Client: The target is a helix-turn-helix protein from Actinomycetes.

Target sequence: MNEQTGRPVLIFDAVAFDAAVKERGYETQADKAGFLGVSRASYSKVTRGLEQPSPKFIAAVLIKLSDPDSPDSLNRFFKAEIR

Starting minibinder: GNLTFDADAITARARELDPFEGLNIFVEAIDKFFGSPDPADYDQGYALLQVLFNFILEKKKEIRANQ

The two are predicted to dock like this:
Amino acid sequence: MNEQTGRPVLIFDAVAFDAAVKERGYETQADKAGFLGVSRASYSKVTRGLEQPSPKFIAAVLIKLSDPDSPDSLNRFFKAEIR
Amino acid sequence: GNLTFDADAITARARELDPFEGLNIFVEAIDKFFGSPDPADYDQGYALLQVLFNFILEKKKEIRANQ
């Protein structure tokens, strides 16, 4: 049933994230999960689209990668979809 | 939805703490909204996430300005 509309859901953009952390030397899945402070299993599920990113996951990305000169960091690493 | 938040109160409390503990207050609050089975609570969690994002950007601008 899709009776609820207009509600945003955030989807993690793993391609944009991978590009950003490669510059910092984080290339393996273990390195990236460690960078964010999450388990490898959780990181894998979120990057594959199998789970929505948790608020902790989102906050970690924004804390570590947001740039005051580029206030679009939320939209750079997360895509809003209406479900 | 049974959950509510006061963005000004959360932000004021976060400003009183060190940056990590201040951000944890936002994360914990948002987690309660996103964990609710009520879709209306999820929408409020998203609104609070936007408040958190603006808070993070504000703090980063302040740090850069003081360097």
């Amino acid at each position: 049933m899709n009776e609820q509309t207009g509600r945003p859901v955030l989807i993690f953009d793993a391609v944009a994230f991978d590009a950003a952390v490669k510059e910092r030397g984080y290339e393996t899945q273990a390195d990236k999960a460690g960078f964010l402070g999450v388990s490898r299993a959780s990181y894998s599920k979120v990057t594959r689209g199998l789970e929505q990113p948790s608020p902790k996951f989102i906050a970690a990305v924004l804390i570590k990668l947001s740039d005051p000169d580029s206030p679009d960091s939320l939209n750079r690493f997360f895509k809003a979809e209406i479900r | 939805g049974n959950l509510t938040f006061d963005a000004d109160a959360i932000t004021a409390r976060a400003r009183e703490l060190d940056p990590f503990e201040g951000l944890n207050i936002f994360v914990e609050a948002i987690d309660k909204f996103f964990g609710s089975p009520d879709p209306a609570d999820y929408d409020q969690g998203y609104a609070l996430l936007q408040v958190l994002f603006n808070f993070i950007l504000e703090k980063k601008k302040e740090i850069r300005a003081n360097q």

Consultant: The structures and binding outcomes here are all computer predictions, not measurements.

Client: Does L57->K, in the binder's third helix, disrupt association with the target?

Consultant: Yes, predicted association weakens, so the starting design remains the incumbent, our best so far. Neither version has a reliable placement on the target, so contacts cannot explain the loss.

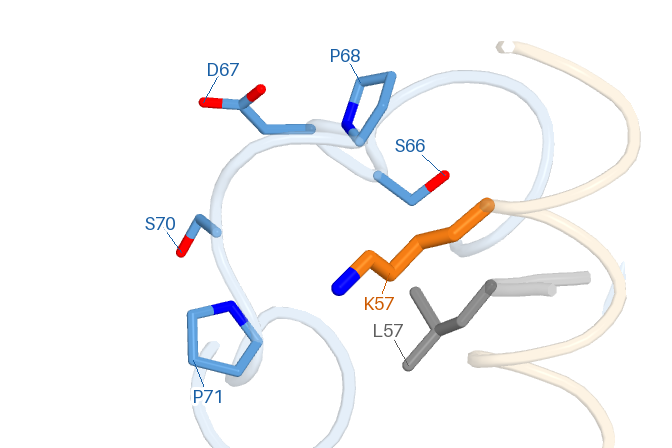
Binder mutation L57->K, with the old side chain gray, the new one orange, and target residues S66, D67, P68, S70 and P71 blue. Only one of the repeated predictions is pictured each time, with dashes for its possible hydrogen bonds; a bond that most other predictions lack is treated as absent in the text.

Client: How does binding shift, if at all, with L57->Y?

Consultant: It is predicted to shift downward, and L57 stays. A large aromatic ring fares worse than leucine, as the charged chain does, but the binding geometry is too uncertain to say why.

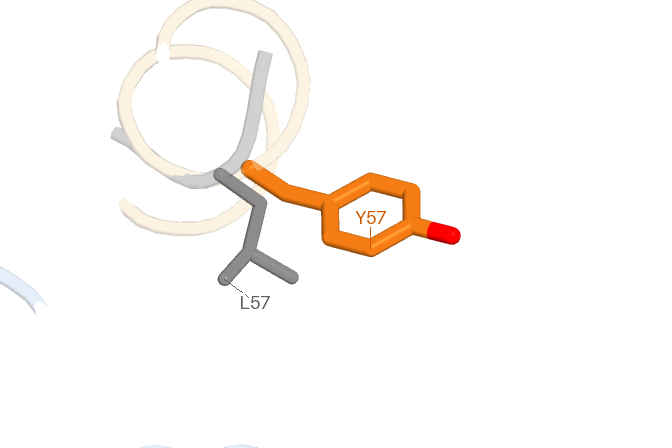
Binder mutation L57->Y, with the old binder laid onto the new pose.

Client: Is K60->F, further along that helix, likely to gain or lose affinity?

Consultant: It is predicted to lose affinity and is dropped. It trades a flexible, positive side chain for a rigid, nonpolar ring, with no trustworthy contacts to interpret.

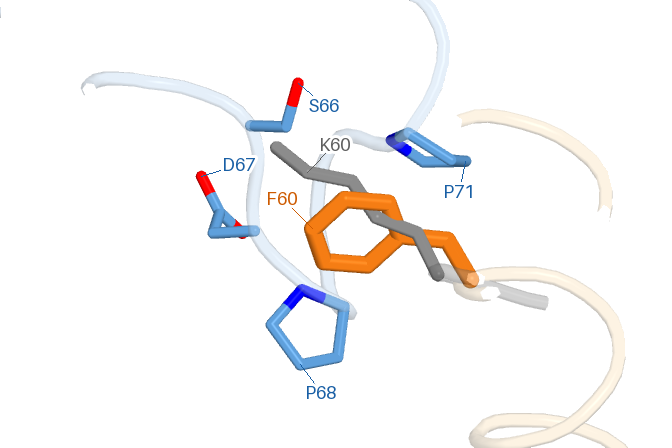
Binder mutation K60->F with target S66, D67, P68 and P71, the old binder laid onto the new pose.

Client: Does K60->M disrupt association?

Consultant: Yes, modelled association suffers, and K60 stays. Methionine is long and flexible like lysine, so both rounds at this position suggest that the charged tip matters, though the placement remains unresolved.

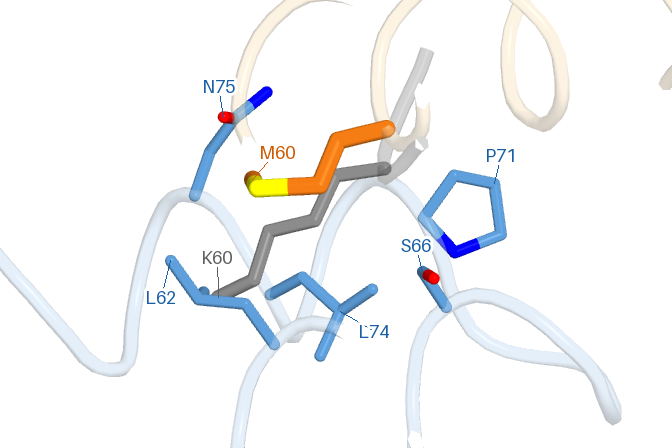
Binder mutation K60->M with target L62, S66, P71, L74 and N75, the old binder laid onto the new pose.

Client: Can you tell me how binding shifts with F20->E, in the binder's second helix?

Consultant: Upward, by prediction, making this the incumbent. The binder now settles into a defined position, yet E20 has no lasting contact with the target. The benefit may be indirect, perhaps from replacing an exposed greasy ring with a charge that suits water.

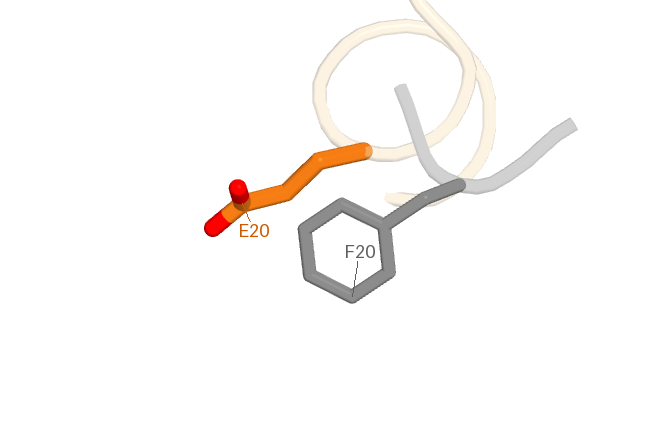
Close-up of binder mutation F20->E.

Client: Assess whether I30->L, in the same helix, gains or loses affinity.

Consultant: It is expected to gain, and is carried forward. Both side chains rest against P55, in a target helix. Leucine branches further from the backbone and generally suits helices better, which may help, but the contacts alone don't explain the gain.

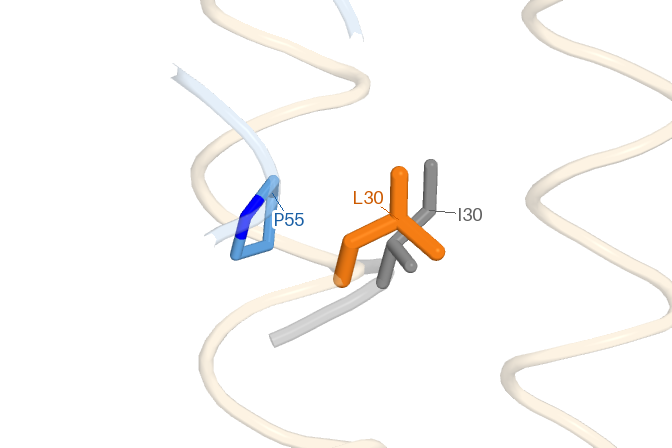
Binder mutation I30->L with target P55.

Client: Does Y42->N, in the third helix, disrupt association?

Consultant: Yes, severely in the prediction, so Y42 stays. Tyrosine lies against P8 and V9 on a target strand, and hydrogen bonds to target Q52 and the backbone of L10. Asparagine only grazes target R7. It is probably too short to supply either the ring's packing or the distant polar tip.

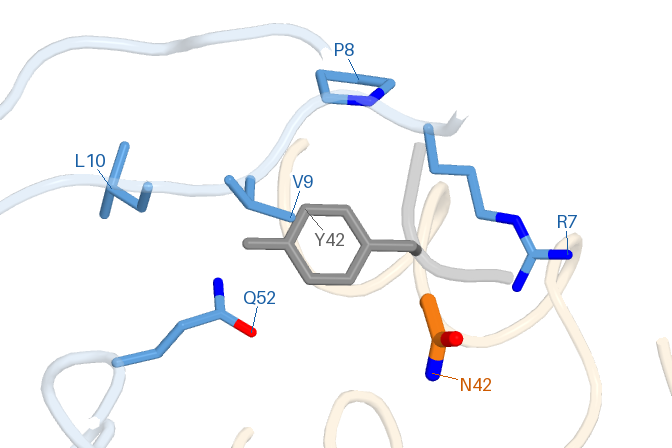
Binder mutation Y42->N with target R7, P8, V9, L10 and Q52.

Client: Which way does binding move with S36->Y, in a binder loop?

Consultant: Predicted binding falls steeply, and the incumbent stands. Serine makes a backbone hydrogen bond to target R7, while the variant cannot be placed reliably. Tyrosine has the same backbone atoms, so its bulk may be upsetting the loop shape that presents them.

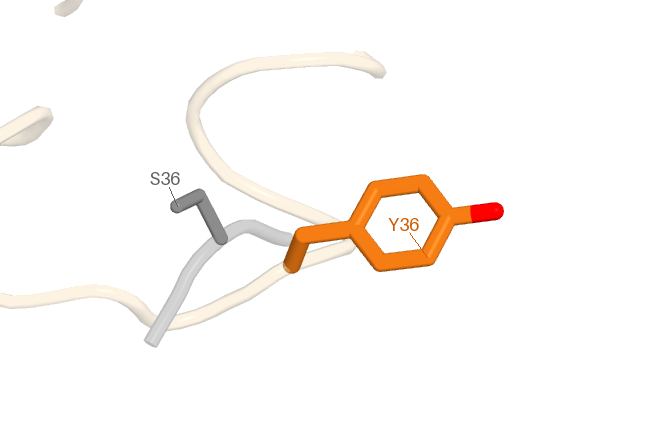
Binder mutation S36->Y, with the variant laid onto the earlier design's pose.

Client: Would Y46->Q, in the third helix, gain or lose affinity?

Consultant: Likely neither: predicted affinity roughly holds, and the incumbent keeps Y46. Tyrosine leans on target L10, whereas glutamine just brushes target A80. The aromatic ring seems dispensable here.

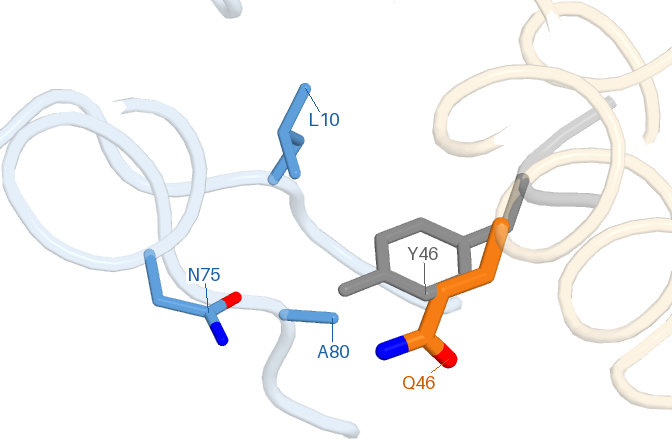
Binder mutation Y46->Q with target L10, N75 and A80.

Client: Do Y46->H and R64->S together, both in that helix, disrupt association?

Consultant: Yes, computed association is badly disrupted, and neither is kept. In the incumbent, Y46 meets target L10, and R64 forms a salt bridge with D69 in a target loop. The variant has no dependable placement. Losing that charge pair is a plausible cause, but this round cannot separate the mutations.

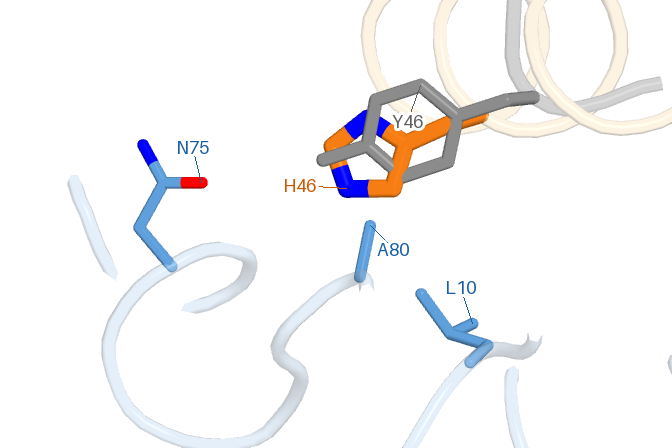
Binder mutation Y46->H with target L10, N75 and A80.

Client: How does binding shift with F53->N plus K60->R, also in the third helix?

Consultant: Downward in the prediction, so both are dropped. Binder F53 nestles against target L62, P71, S73 and L74. Asparagine keeps only the L62 packing, adding hydrogen bonds to target S66 and the P71 backbone. Arginine preserves lysine's bonds to the backbone of target I63 and S66 and its contact with P68, but loses packing on I63 and S66 and a further bond to S66.

Elsewhere, binder Y46 and Q50 gain contact with target L74, and binder L52 with target A59, while binder D31 leaves target P55. Thinner packing at the mutated sites may outweigh the additions, though neither mutation can be blamed alone.

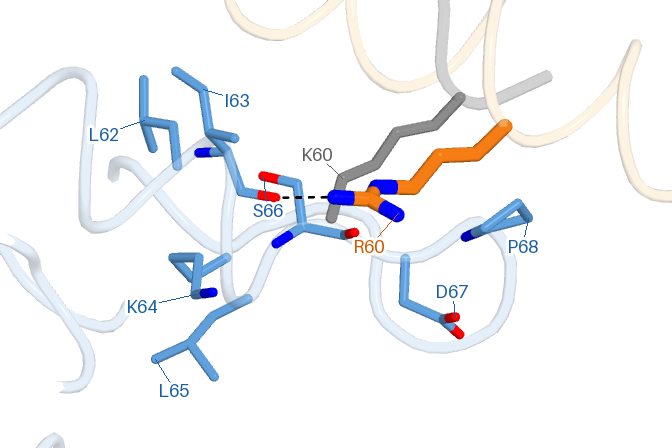
Binder mutation K60->R with target residues L62 through P68.

Client: Is F53->H alone likely to gain or lose affinity?

Consultant: It is predicted to gain, and becomes the incumbent. Histidine keeps phenylalanine's packing against target L62 and L74, gives up P71 and S73, and hydrogen bonds to S66. Binder Y46 also reaches target L74, and binder L57 reaches target S66 and P68, although binder K60 loses one bond to S66. A polar ring seems to suit this spot, where target leucines adjoin a serine. Asparagine offers a similar bond but lacks the ring.

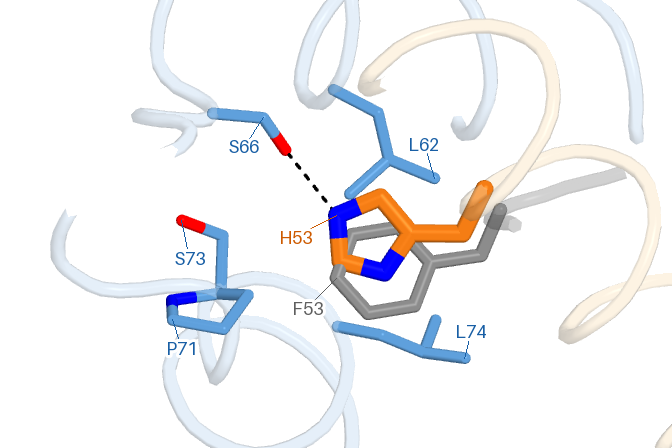
Binder mutation F53->H with target L62, S66, P71, S73 and L74.

Client: Does the neighboring mutation L52->K disrupt association?

Consultant: Yes, the predicted loss is large, and L52 stays. Leucine only skims target A59, yet with lysine the complex has no well-defined arrangement. That light contact hardly explains the loss. A charge may be poorly tolerated beside this nonpolar surface, or may disturb the binder's own fold.

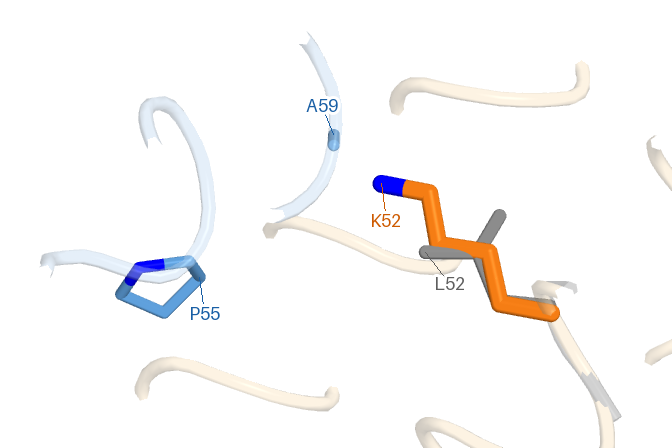
Binder mutation L52->K with target P55 and A59.

Client: What shift in binding, if any, comes with L57->S?

Consultant: A large predicted drop, so the incumbent holds. Leucine spans S66, P68 and P71 in the target loop, while serine reaches only P68. Binder H53 loses its bond to target S66, binder K60 its packing there, and binder R64 its salt bridge with target D67. New contacts, from H53 to target P71 and from K60 to target L62 and S66, apparently don't compensate. Given the lysine and tyrosine rounds, this site seems to favor a medium-sized nonpolar side chain.

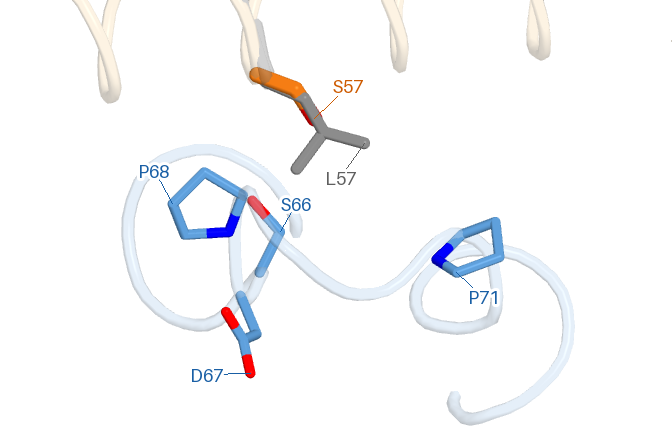
Binder mutation L57->S with target S66, D67, P68 and P71.

Client: Assess whether D43->L with Y46->I, both in the third helix, gains or loses affinity.

Consultant: The pair is expected to gain, and both are carried forward. Aspartate has no consistent partner, whereas leucine sits against target P8. Isoleucine retains target L10 but gives up tyrosine's contact with L74 and hydrogen bond to N75. Binder P37 adds a backbone bond to target R7 and binder P39 packs against it, while binder V27 leaves target K56. Better nonpolar coverage of the strand may explain the gain, but neither mutation earns the credit alone.

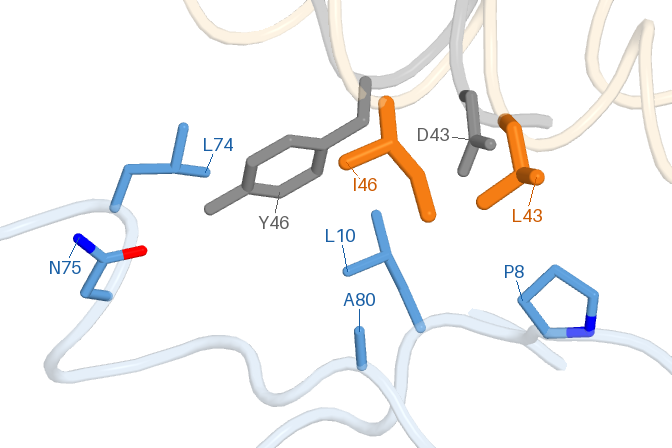
Binder mutations Y46->I and D43->L with target P8, L10, L74, N75 and A80.

Client: Do D31->E, in the second helix, and I56->K, in the third, disrupt association?

Consultant: Yes, modelled association drops sharply, and both are discarded. Binder D31 touches target P55, and binder I56 lies against target L62 and I63. The variant cannot be positioned with confidence. Burying lysine's charge against those nonpolar residues could be costly, though the longer glutamate may contribute.

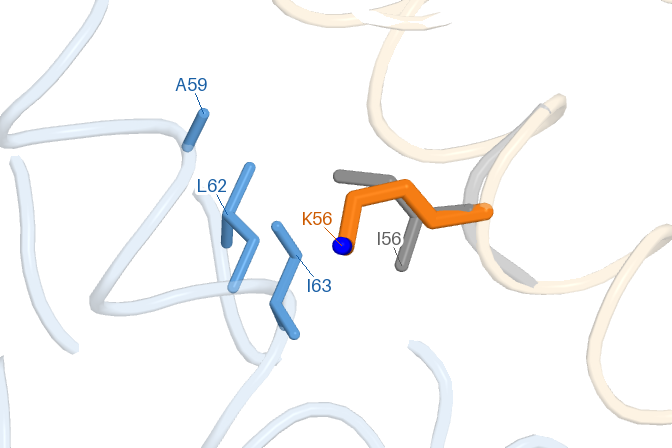
Binder mutation I56->K with target A59, L62 and I63, the variant laid onto the earlier design's pose.

Client: Which design ranks best overall?

Consultant: The incumbent carrying F20->E, I30->L, D43->L, Y46->I and F53->H. Its predicted binding is far better than the starting design's, and its interface is modelled with confidence.

Final sequence: GNLTFDADAITARARELDPEEGLNIFVEALDKFFGSPDPADYLQGIALLQVLHNFILEKKKEIRANQ

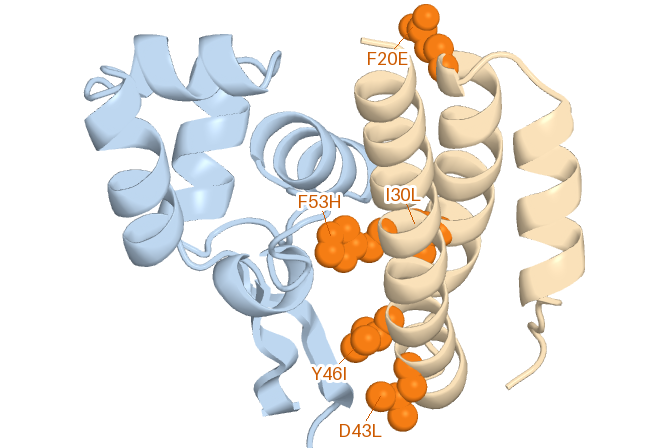
The whole final complex, with the target pale blue, the binder pale orange and side chains that differ from the start as orange spheres.

Client: What does this target want from a binder?

Consultant: Along the target's R7 to L10 strand, the predictions favor backbone hydrogen bonds from binder S36 and P37, a tyrosine at 42 that both packs and bonds, and aliphatic side chains at 43 and 46, with some latitude at 46.

Against the target helix from P55 to I63, they favor a nonpolar face built from binder L23, L30, F34, L49 and I56. At its edge, the polar ring of binder H53 packs on target leucines while bonding to S66.

At the target loop from S66 to P71, they favor binder L57 for packing, K60 for hydrogen bonds to the target backbone, and R64 for salt bridges with target D67 and D69.

They disfavor a bulky residue at binder position 36, a short one at 42, lysine at 52, nonpolar replacements at 60, and charged, aromatic or small polar residues at 57. Lysine at 56 and serine at 64 also look risky, though each appears only alongside another mutation.